Scientist: The target is adipose-secreted signaling protein, from Amniota: MVTQEKDGNFLVKVGFLKILHKYEITFLLPPVQSLGKDICAVPVPNLNLRVISITPVSEGYSVKCEYTAHKEGVLKEEMVLASETSDSTCVKVVVQARVMDRHHGTPMLLEGVRCIGAELEYDSEQSDWHGFD

The starting minibinder is: NHDEAEDEAAVEAAGGPKLSRLDRRLYRIFFRMMREGNYVLKRNRGLIPIYMRIVRMMMKKTKNQELLEMLEDLLEVLEVMQ

In silico complex, binder last:
Amino acid sequence: MVTQEKDGNFLVKVGFLKILHKYEITFLLPPVQSLGKDICAVPVPNLNLRVISITPVSEGYSVKCEYTAHKEGVLKEEMVLASETSDSTCVKVVVQARVMDRHHGTPMLLEGVRCIGAELEYDSEQSDWHGFD
Amino acid sequence: NHDEAEDEAAVEAAGGPKLSRLDRRLYRIFFRMMREGNYVLKRNRGLIPIYMRIVRMMMKKTKNQELLEMLEDLLEVLEVMQ
């Protein structure tokens, strides 16, 4: 679910995610006049949100990213998008999830949200030492 | 059974002794909906309005702010799925 804030930045709510899992998330942003057609992610160090691609489409921009549910509760990770052809403007996009603890069940995944795996730390807690021999 | 044990562990993690009897029951229902809803609602989308009605009722009854916020998020998810 995508909402544009008063300051022009976006909030993308991706629903419930499971702790220590990675997700591929695809969402649609409406067009931003000041950014134009061709936009890119500004390189910002964030191990828990990696932009995979941004594709211009007729309804705006299709954004695909990798999201790591590294902390329980309400998790917010941000990206910055800018025009490839103009250096004058950027837009923040906050990707918000509610991250469920391992004992809180298996979350319902929204369309555009796909689990791509568990972190090694999650698997290590599930596997004893002999699971690597 | 195993599912009930997981629900109780989740309720204890959510606040256990601090929770009223009603809110403990509501947390238990919430976690069951989260666990079963993924399977049930993907197979029968006609049940989404029923889940939403239950969630709205739970939102009116709970006095726990954290559960209320989770129920609001769940209602939002159900609305998108509908």
């Amino acid at each position: 679910m995508v909402t544009q804030e008063k300051d022009g930045n976006f909030l993308v709510k991706v629903g419930f995610l499971k702790i220590l899992h990675k997700y591929e998330i695809t969402f649609l942003l409406p067009p931003v006049q000041s950014l134009g057609k061709d936009i890119c992610a500004v390189p910002v160090p964030n191990l828990n949100l990696r932009v995979i691609s941004i594709t211009p489409v007729s309804e705006g921009y299709s954004v695909k990213c990798e999201y790591t549910a590294h902390k329980e509760g309400v998790l917010k990770e941000e990206m910055v998008l800018a025009s490839e052809t103009s250096d004058s403007t950027c837009v923040k996009v906050v990707v918000q999830a509610r991250v469920m603890d391992r004992h809180h069940g298996t979350p319902m995944l929204l369309e555009g949200v796909r689990c791509i795996g568990a972190e090694l730390e999650y698997d290590s807690e599930q596997s004893d030492w002999h699971g690597f021999d | 059974n195993h599912d009930e044990a997981e629900d109780e562990a989740a309720v204890e993690a959510a606040g256990g002794p601090k929770l009223s009897r009603l809110d403990r029951r509501l947390y238990r229902i919430f976690f069951r909906m989260m666990r079963e809803g993924n399977y049930v609602l993907k197979r029968n989308r006609g049940l989404i309005p029923i889940y939403m009605r239950i969630v709205r009722m739970m939102m009116k009854k709970t006095k726990n702010q954290e559960l209320l916020e989770m129920l609001e998020d769940l209602l939002e998810v159900l609305e998108v799925m509908q």

All structures and effects on binding here are a model's predictions, not measurements.

The first mutant carries Phe30→Leu, Arg35→Gln and Leu74→Ile. On the target, Phe30 rests against Phe16 and Met100, Arg35 grazes Thr106, and Leu74 meets Phe16. Are these edits worth keeping?

Colleague: No, predicted binding declines. Gln35 meets the target's Gly105 and Ile74 keeps Phe16, but Leu30 has no stable contact. Losing the aromatic ring may be the cost, though the edits aren't separated.

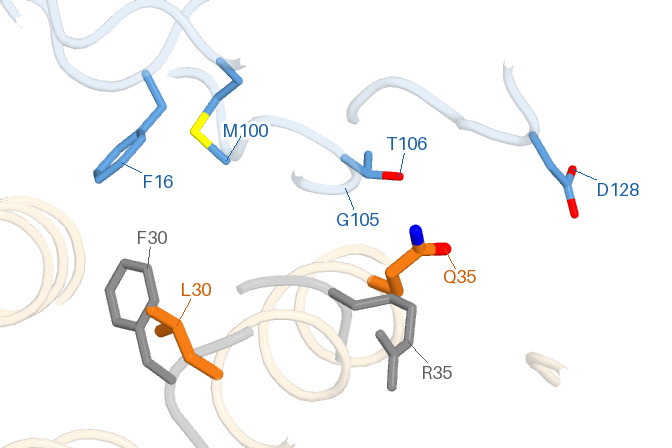
Arg35→Gln and Phe30→Leu near target Phe16, Met100, Gly105 and Thr106, with old side chains gray, new ones orange and target residues blue. Each close-up shows one of several predicted models, with close polar atoms joined by dashes; the text counts only contacts that most of the models share.

Scientist: Next are Met34→Tyr and Leu41→Met in helix 2, and Glu69→Ser in helix 4. Met34 touches the target's Phe16 and Pro107, Leu41 its Met108, and Glu69 just reaches its Arg98. Is this modelled as a stronger binder?

Colleague: Yes, it's predicted to be stronger, and becomes the parent sequence. Tyr34 adds the target's Met100 and His104, Met41 keeps Met108, and Ser69 hydrogen-bonds to Arg98. The binder's Asn38 also gains a hydrogen bond to Pro107's backbone, and its Glu66 a salt bridge to Arg98. The broad ring plausibly fills the surface better, but the edits share the credit.

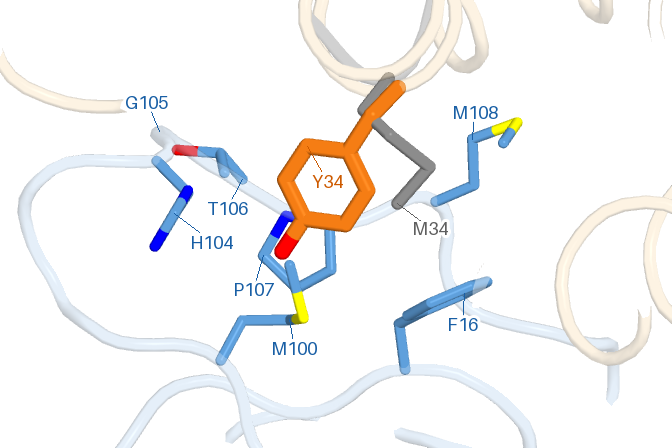
Met34→Tyr among target Phe16, Met100, His104 and Pro107.

Scientist: Rank Asn64→Ser with Val80→Ala against the parent sequence. Asn64 is in a loop with no lasting target contact, while Val80 lies against the target's Leu110.

Colleague: The mutant is predicted to be stronger, so both edits carry forward. Ser64 makes no contact and Ala80 only brushes Leu110, so the contacts don't explain the gain.

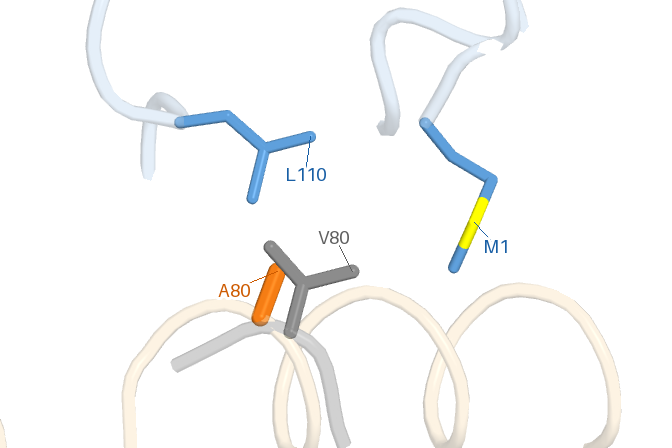
Val80→Ala near target Met1 and Leu110.

Scientist: Asp3→Ala, Lys42→Ala and Glu79→Gln remove charges that don't engage the target. Would you keep them?

Colleague: No, modelled binding falls. The new residues don't engage it either, but despite some gains elsewhere, the binder's Asn38 loses its hydrogen bonds to the target's Thr106 and Pro107 backbone, and Met41 leaves Met108. Helix 2 may sit differently.

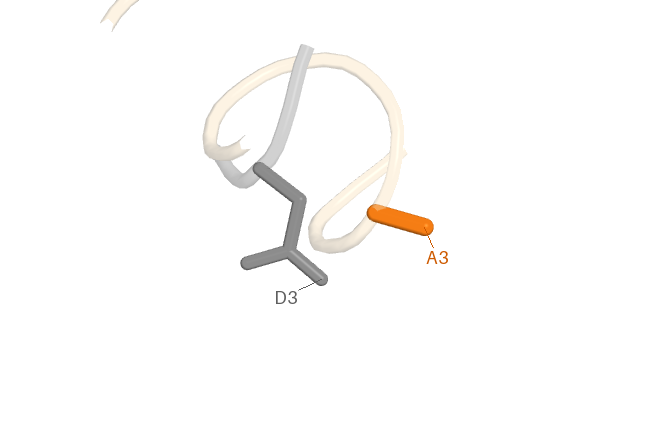
Asp3→Ala, with no target residue close enough to draw.

Scientist: Is Phe31→Leu with Glu79→Gln predicted to bind more strongly? Phe31, in helix 2, leans on the target's Met100 and His104, and Glu79 has no steady partner.

Colleague: No, it's expected to be weaker. Leu31 keeps His104 but loses Met100, perhaps for lack of reach. The salt bridge from binder Glu66 to target Arg98 also goes.

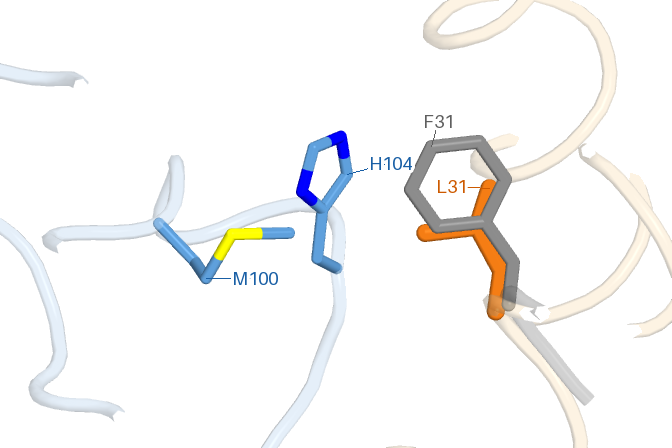
Phe31→Leu beside target Met100 and His104.

Scientist: How do Phe31→Asp, Val77→Ala and Met81→Leu rank against the parent sequence? Besides Phe31's contacts, Val77 touches the target's Phe16, Met108 and Leu110, and Met81 its Met108 and Leu110.

Colleague: The parent sequence is predicted to bind far more strongly. Asp31 hardly reaches His104 and Ala77 retains only Phe16, while Leu81 keeps its partners. A charge at 31 and a smaller side chain at 77 probably both erode nonpolar packing.

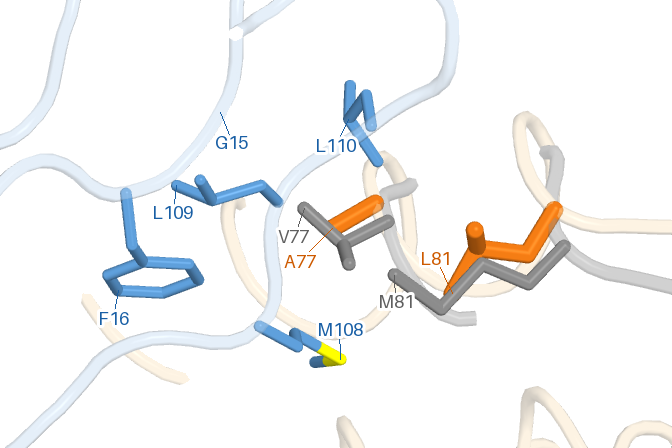
Val77→Ala and Met81→Leu near target Phe16, Met108 and Leu110.

Scientist: Would Phe31→Leu alone, at that Met100 and His104 site on the target, be worth adopting?

Colleague: No, computed binding drops. Leu31 again holds only His104, and the binder's Met41 slips off the target's Met108. With the edit isolated, I infer that the flat ring spans this site better than a branched chain.

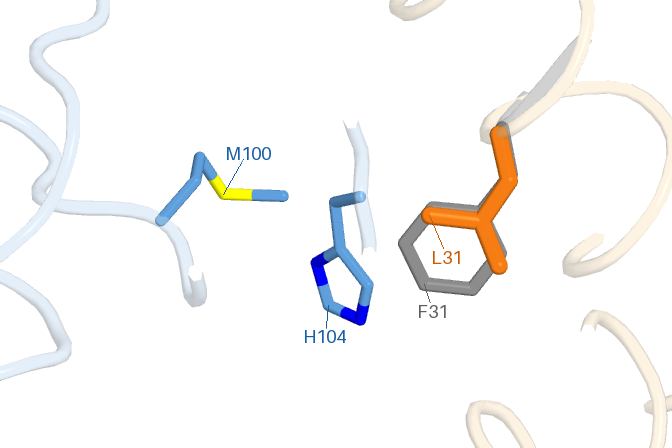
Phe31→Leu with target Met100 and His104.

Scientist: Now pair Phe31→Leu with Lys61→Glu, in helix 3, where the lysine makes no stable target contact. Is that expected to be stronger?

Colleague: No, it's predicted to be much weaker. Leu31 misses the target's Met100, and binder Asn38 loses its bond to the Pro107 backbone. Glu61 makes no contact, yet the drop exceeds that for Leu31 alone, so the charge reversal may act indirectly.

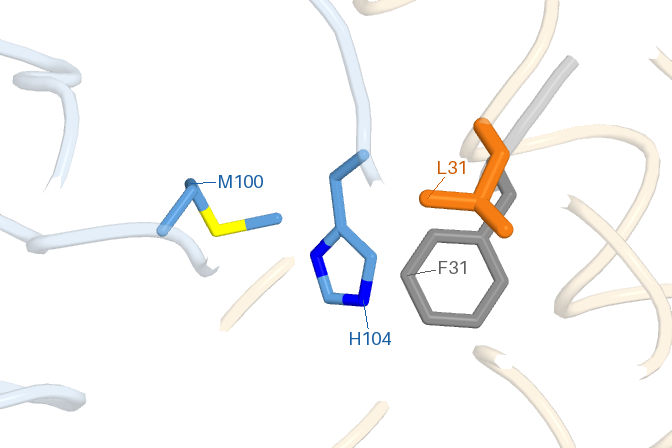
Phe31→Leu next to target Met100 and His104.

Scientist: Which is predicted to bind more tightly, the parent sequence or Tyr34→Met with Leu47→Ala? Tyr34 covers the target's Phe16, Met100, His104 and Pro107, and Leu47, in helix 3, has no regular partner there.

Colleague: The parent sequence, by prediction. Met34 holds only Phe16, Ala47 adds nothing, and the binder's Met81 loses the target's Leu110. The narrower side chain probably covers too little.

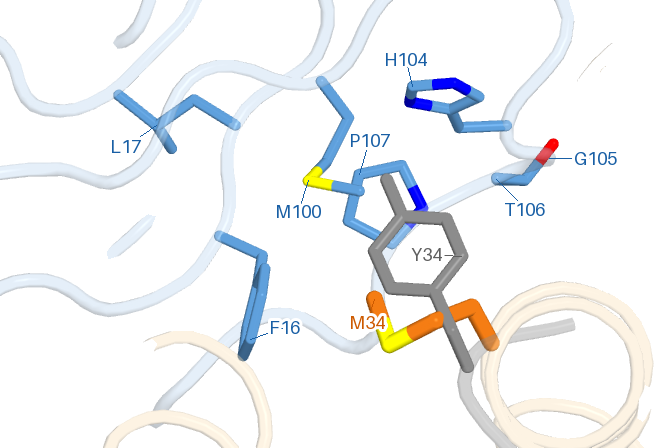
Tyr34→Met among target Phe16, Met100, His104 and Pro107.

Scientist: And is Tyr34→Met by itself, on the same patch, worth keeping?

Colleague: No, predicted binding declines. Met34 touches the target's Phe16 and Pro107 but not Met100 or His104. This suggests that tyrosine contributed to the earlier gain by bridging those residues.

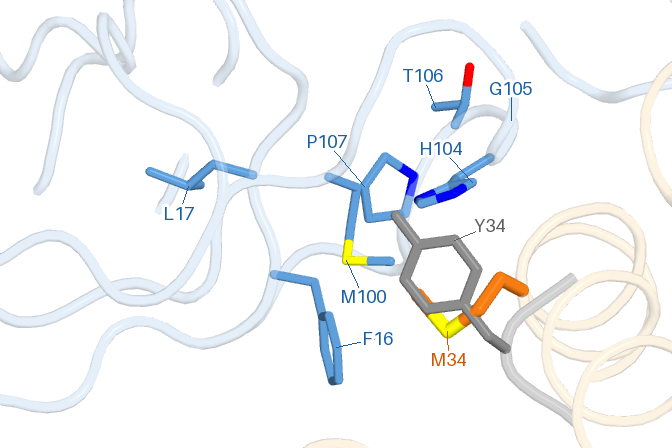
Tyr34→Met facing target Phe16, Met100, His104 and Pro107.

Scientist: The binder's Met41 sits against the target's Met108. Is Met41→Gln predicted to be a stronger binder?

Colleague: No, it's modelled as weaker. Gln41 leaves Met108 and only skims the target's Leu109, while binder Asn38 loses its bond to the Thr106 backbone. Glutamine is about as long as methionine, so its polar amide is the likely mismatch.

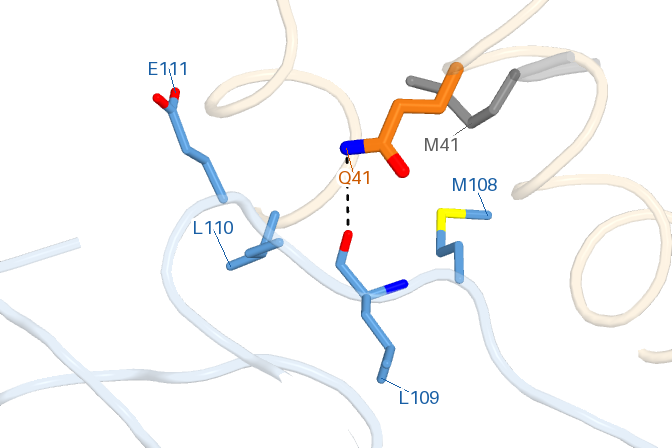
Met41→Gln near target Met108, Leu109 and Leu110.

Scientist: Rank Tyr51→Trp against the parent sequence. Tyr51 is in helix 3, without a steady target contact.

Colleague: The mutant appears stronger in the prediction and becomes the parent sequence. Trp51 doesn't engage the target either. It might support the binder's own fold, but the contacts offer no explanation.

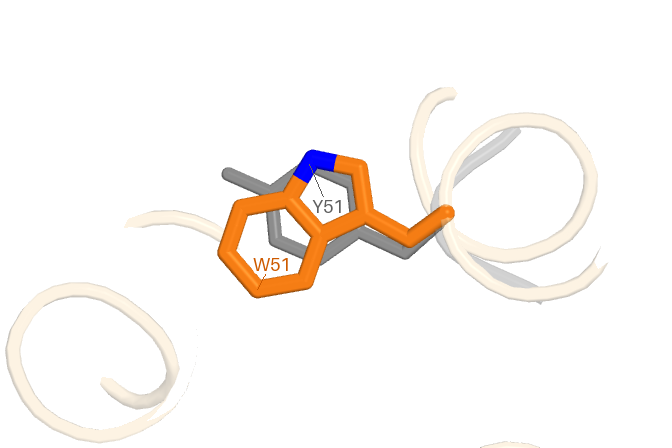
Tyr51→Trp, with no target residue near enough to show.

Scientist: On that background, would you adopt Asp3→Ala, Phe31→Leu and Lys61→Glu? Only Phe31 contacts the target, at Met100 and His104.

Colleague: No, expected binding falls sharply. Leu31 gives up Met100, and the other two stay out of contact. That echoes the earlier pairing of Leu31 with Glu61, though the contacts don't account for so large a drop.

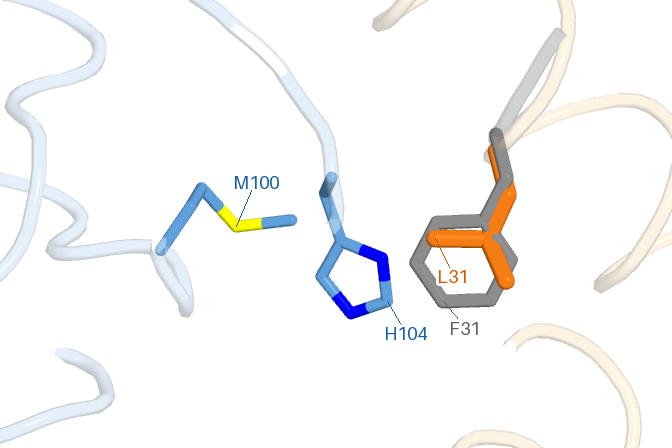
Phe31→Leu alongside target Met100 and His104.

Scientist: The binder's Asn38, in helix 2, hydrogen-bonds to the backbone of the target's Thr106 and Pro107 and touches Met108. Is Asn38→Leu modelled as stronger?

Colleague: No, it's predicted to be far weaker. Leu38 still meets Met108, but its side chain cannot hydrogen-bond, and binder Val77 loses Met108. The two residues are similar in size, so the amide's hold on that target loop is probably what matters.

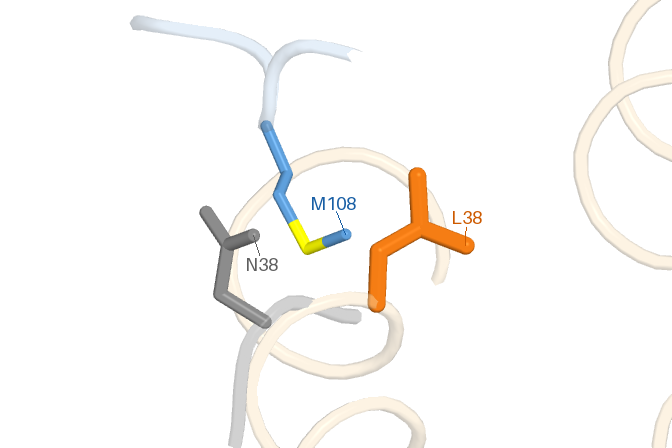
Asn38→Leu by target Met108, with the old binder laid onto the new pose.

Scientist: How does Leu22→Arg rank? Leu22 is in helix 2 and has no lasting target contact.

Colleague: Predicted binding is about the same, so the parent sequence stays. Arg22 also stays clear of the target, which presumably explains why the charge is tolerated.

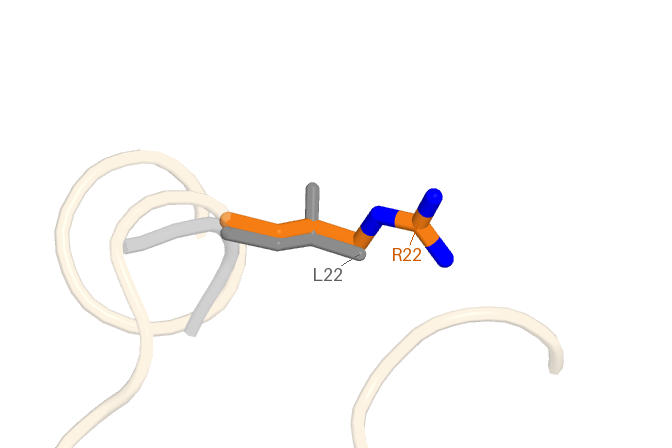
Leu22→Arg, with no target residue within drawing range.

Scientist: Are Gly37→Trp, Ser69→Glu and Leu74→Val worth keeping? On the target, Gly37 grazes Met108, Ser69 hydrogen-bonds to Arg98, and Leu74 touches Phe16.

Colleague: No, computed binding declines steeply. Trp37 lies against Met108 and Val74 keeps Phe16, but Glu69 scarcely reaches Arg98 despite its opposite charge. The binder's Phe30 loses Phe16, and its Tyr34 and Asn38 lose their hold on Pro107. Tryptophan's bulk may displace helix 2, though no mutant isolates it.

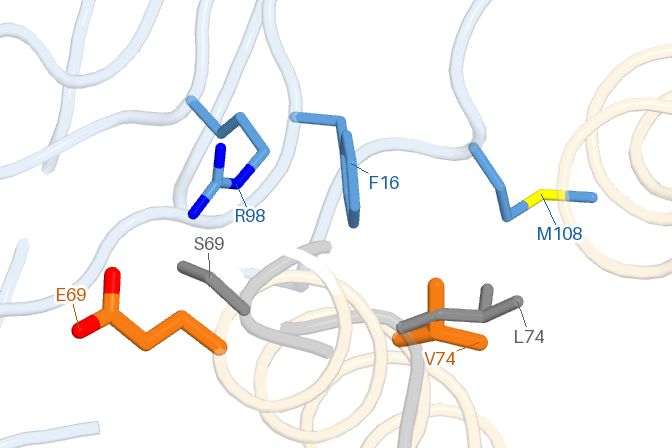
Leu74→Val and Ser69→Glu near target Phe16, Arg98 and Met108.

Scientist: With Trp51 in place, is Tyr34→Met expected to be stronger? The tyrosine still spans the target's Phe16, Met100, His104 and Pro107.

Colleague: No, it's again predicted to be weaker. Met34 keeps just Phe16, and the binder's Met41 and Val77 both lose the target's Met108. The ring may help seat the neighboring side chains too.

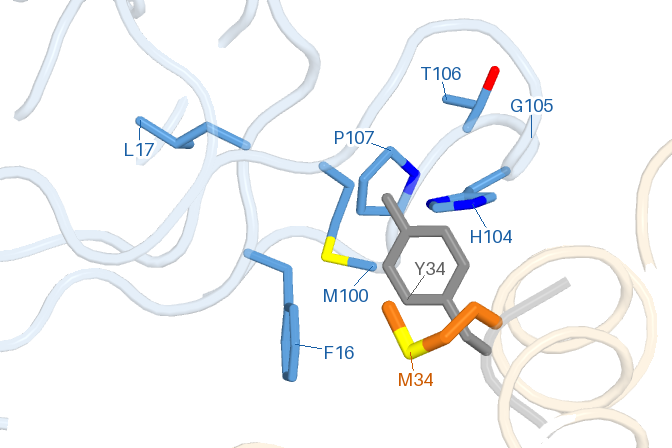
Tyr34→Met near target Phe16, Met100, His104 and Pro107.

Scientist: Rank Asn38→Gly with Leu74→Ile against the parent sequence. Asn38 bonds to the target's Thr106 and Pro107 backbone, and Leu74 rests on its Phe16.

Colleague: The parent sequence is far stronger in the model. Ile74 keeps Phe16 and adds the target's Met108, but Gly38 loses the hydrogen bonds and only brushes Met108. As with leucine there, the missing amide is the likely cause, and glycine may also loosen the helix.

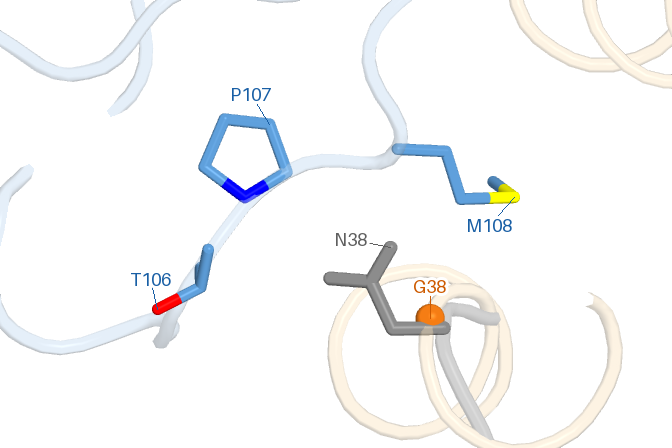
Asn38→Gly beside target Thr106, Pro107 and Met108.

Scientist: Would you adopt Met70→Ile, Asp73→Ser and Leu74→Met in helix 4? Met70 lies along the target's Arg98, Asp73 forms a salt bridge with it, and both Asp73 and Leu74 touch its Phe16.

Colleague: No, predicted binding goes down. Ile70 only skims Arg98 and Phe16, and Ser73 trades the salt bridge for a hydrogen bond. Met74 gains the target's Met108 while binder Val77 loses it. A looser hold on Arg98 is a plausible cause, but the edits come together.

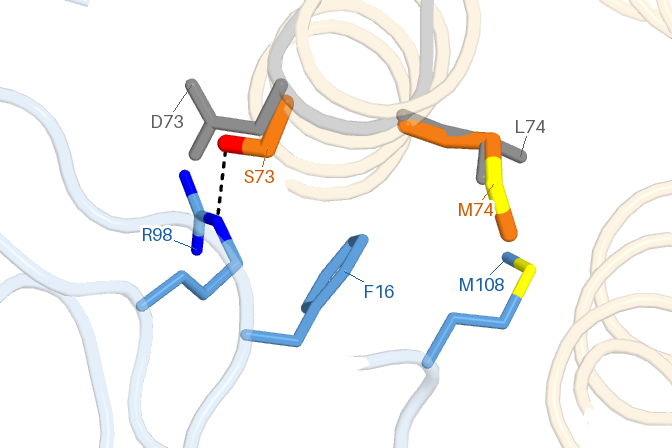
Asp73→Ser and Leu74→Met near target Phe16, Arg98 and Met108.

Scientist: Which design comes out best overall?

Colleague: The one carrying Met34→Tyr, Leu41→Met, Tyr51→Trp, Asn64→Ser, Glu69→Ser and Val80→Ala. It's predicted to bind far better than the start, with a confidently modelled interface: NHDEAEDEAAVEAAGGPKLSRLDRRLYRIFFRMYREGNYVMKRNRGLIPIWMRIVRMMMKKTKSQELLSMLEDLLEVLEAMQ

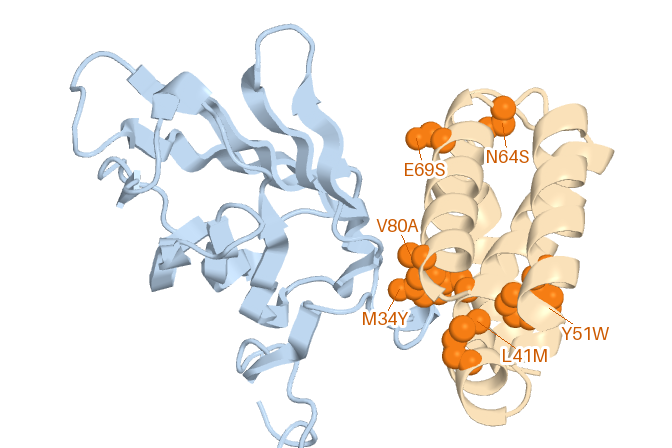
The whole final complex, target pale blue and binder pale orange, with side chains that differ from the start as orange spheres.

Scientist: So what does this target want from a binder?

Colleague: The predictions favor an interface carried by helices 2 and 4. Aromatic rings at binder positions 30, 31 and 34 cover the target's Phe16, Met100, His104 and Pro107, with the clearest evidence for Phe31 and Tyr34. Binder Asn38 supplies an amide for the backbone of the target's Thr106 and Pro107, and position 41 does best with a nonpolar side chain against Met108.

On helix 4, the favored design sets nonpolar Leu74, Val77 and Met81 over the target's Phe16, Met108 and Leu110. Its Ser69, Met70 and Asp73 surround the target's Arg98, and its Glu76 pairs with Lys13. None of these is varied alone, so their individual roles are less certain. Trp51, and Ser64 with Ala80, are favored for reasons the contacts don't reveal.

The predictions argue against giving up the rings at 31 and 34, removing the amide at 38, or putting a polar residue at 41. More tentatively, they also disfavor bulk at 37 and reversing the charge of Lys61.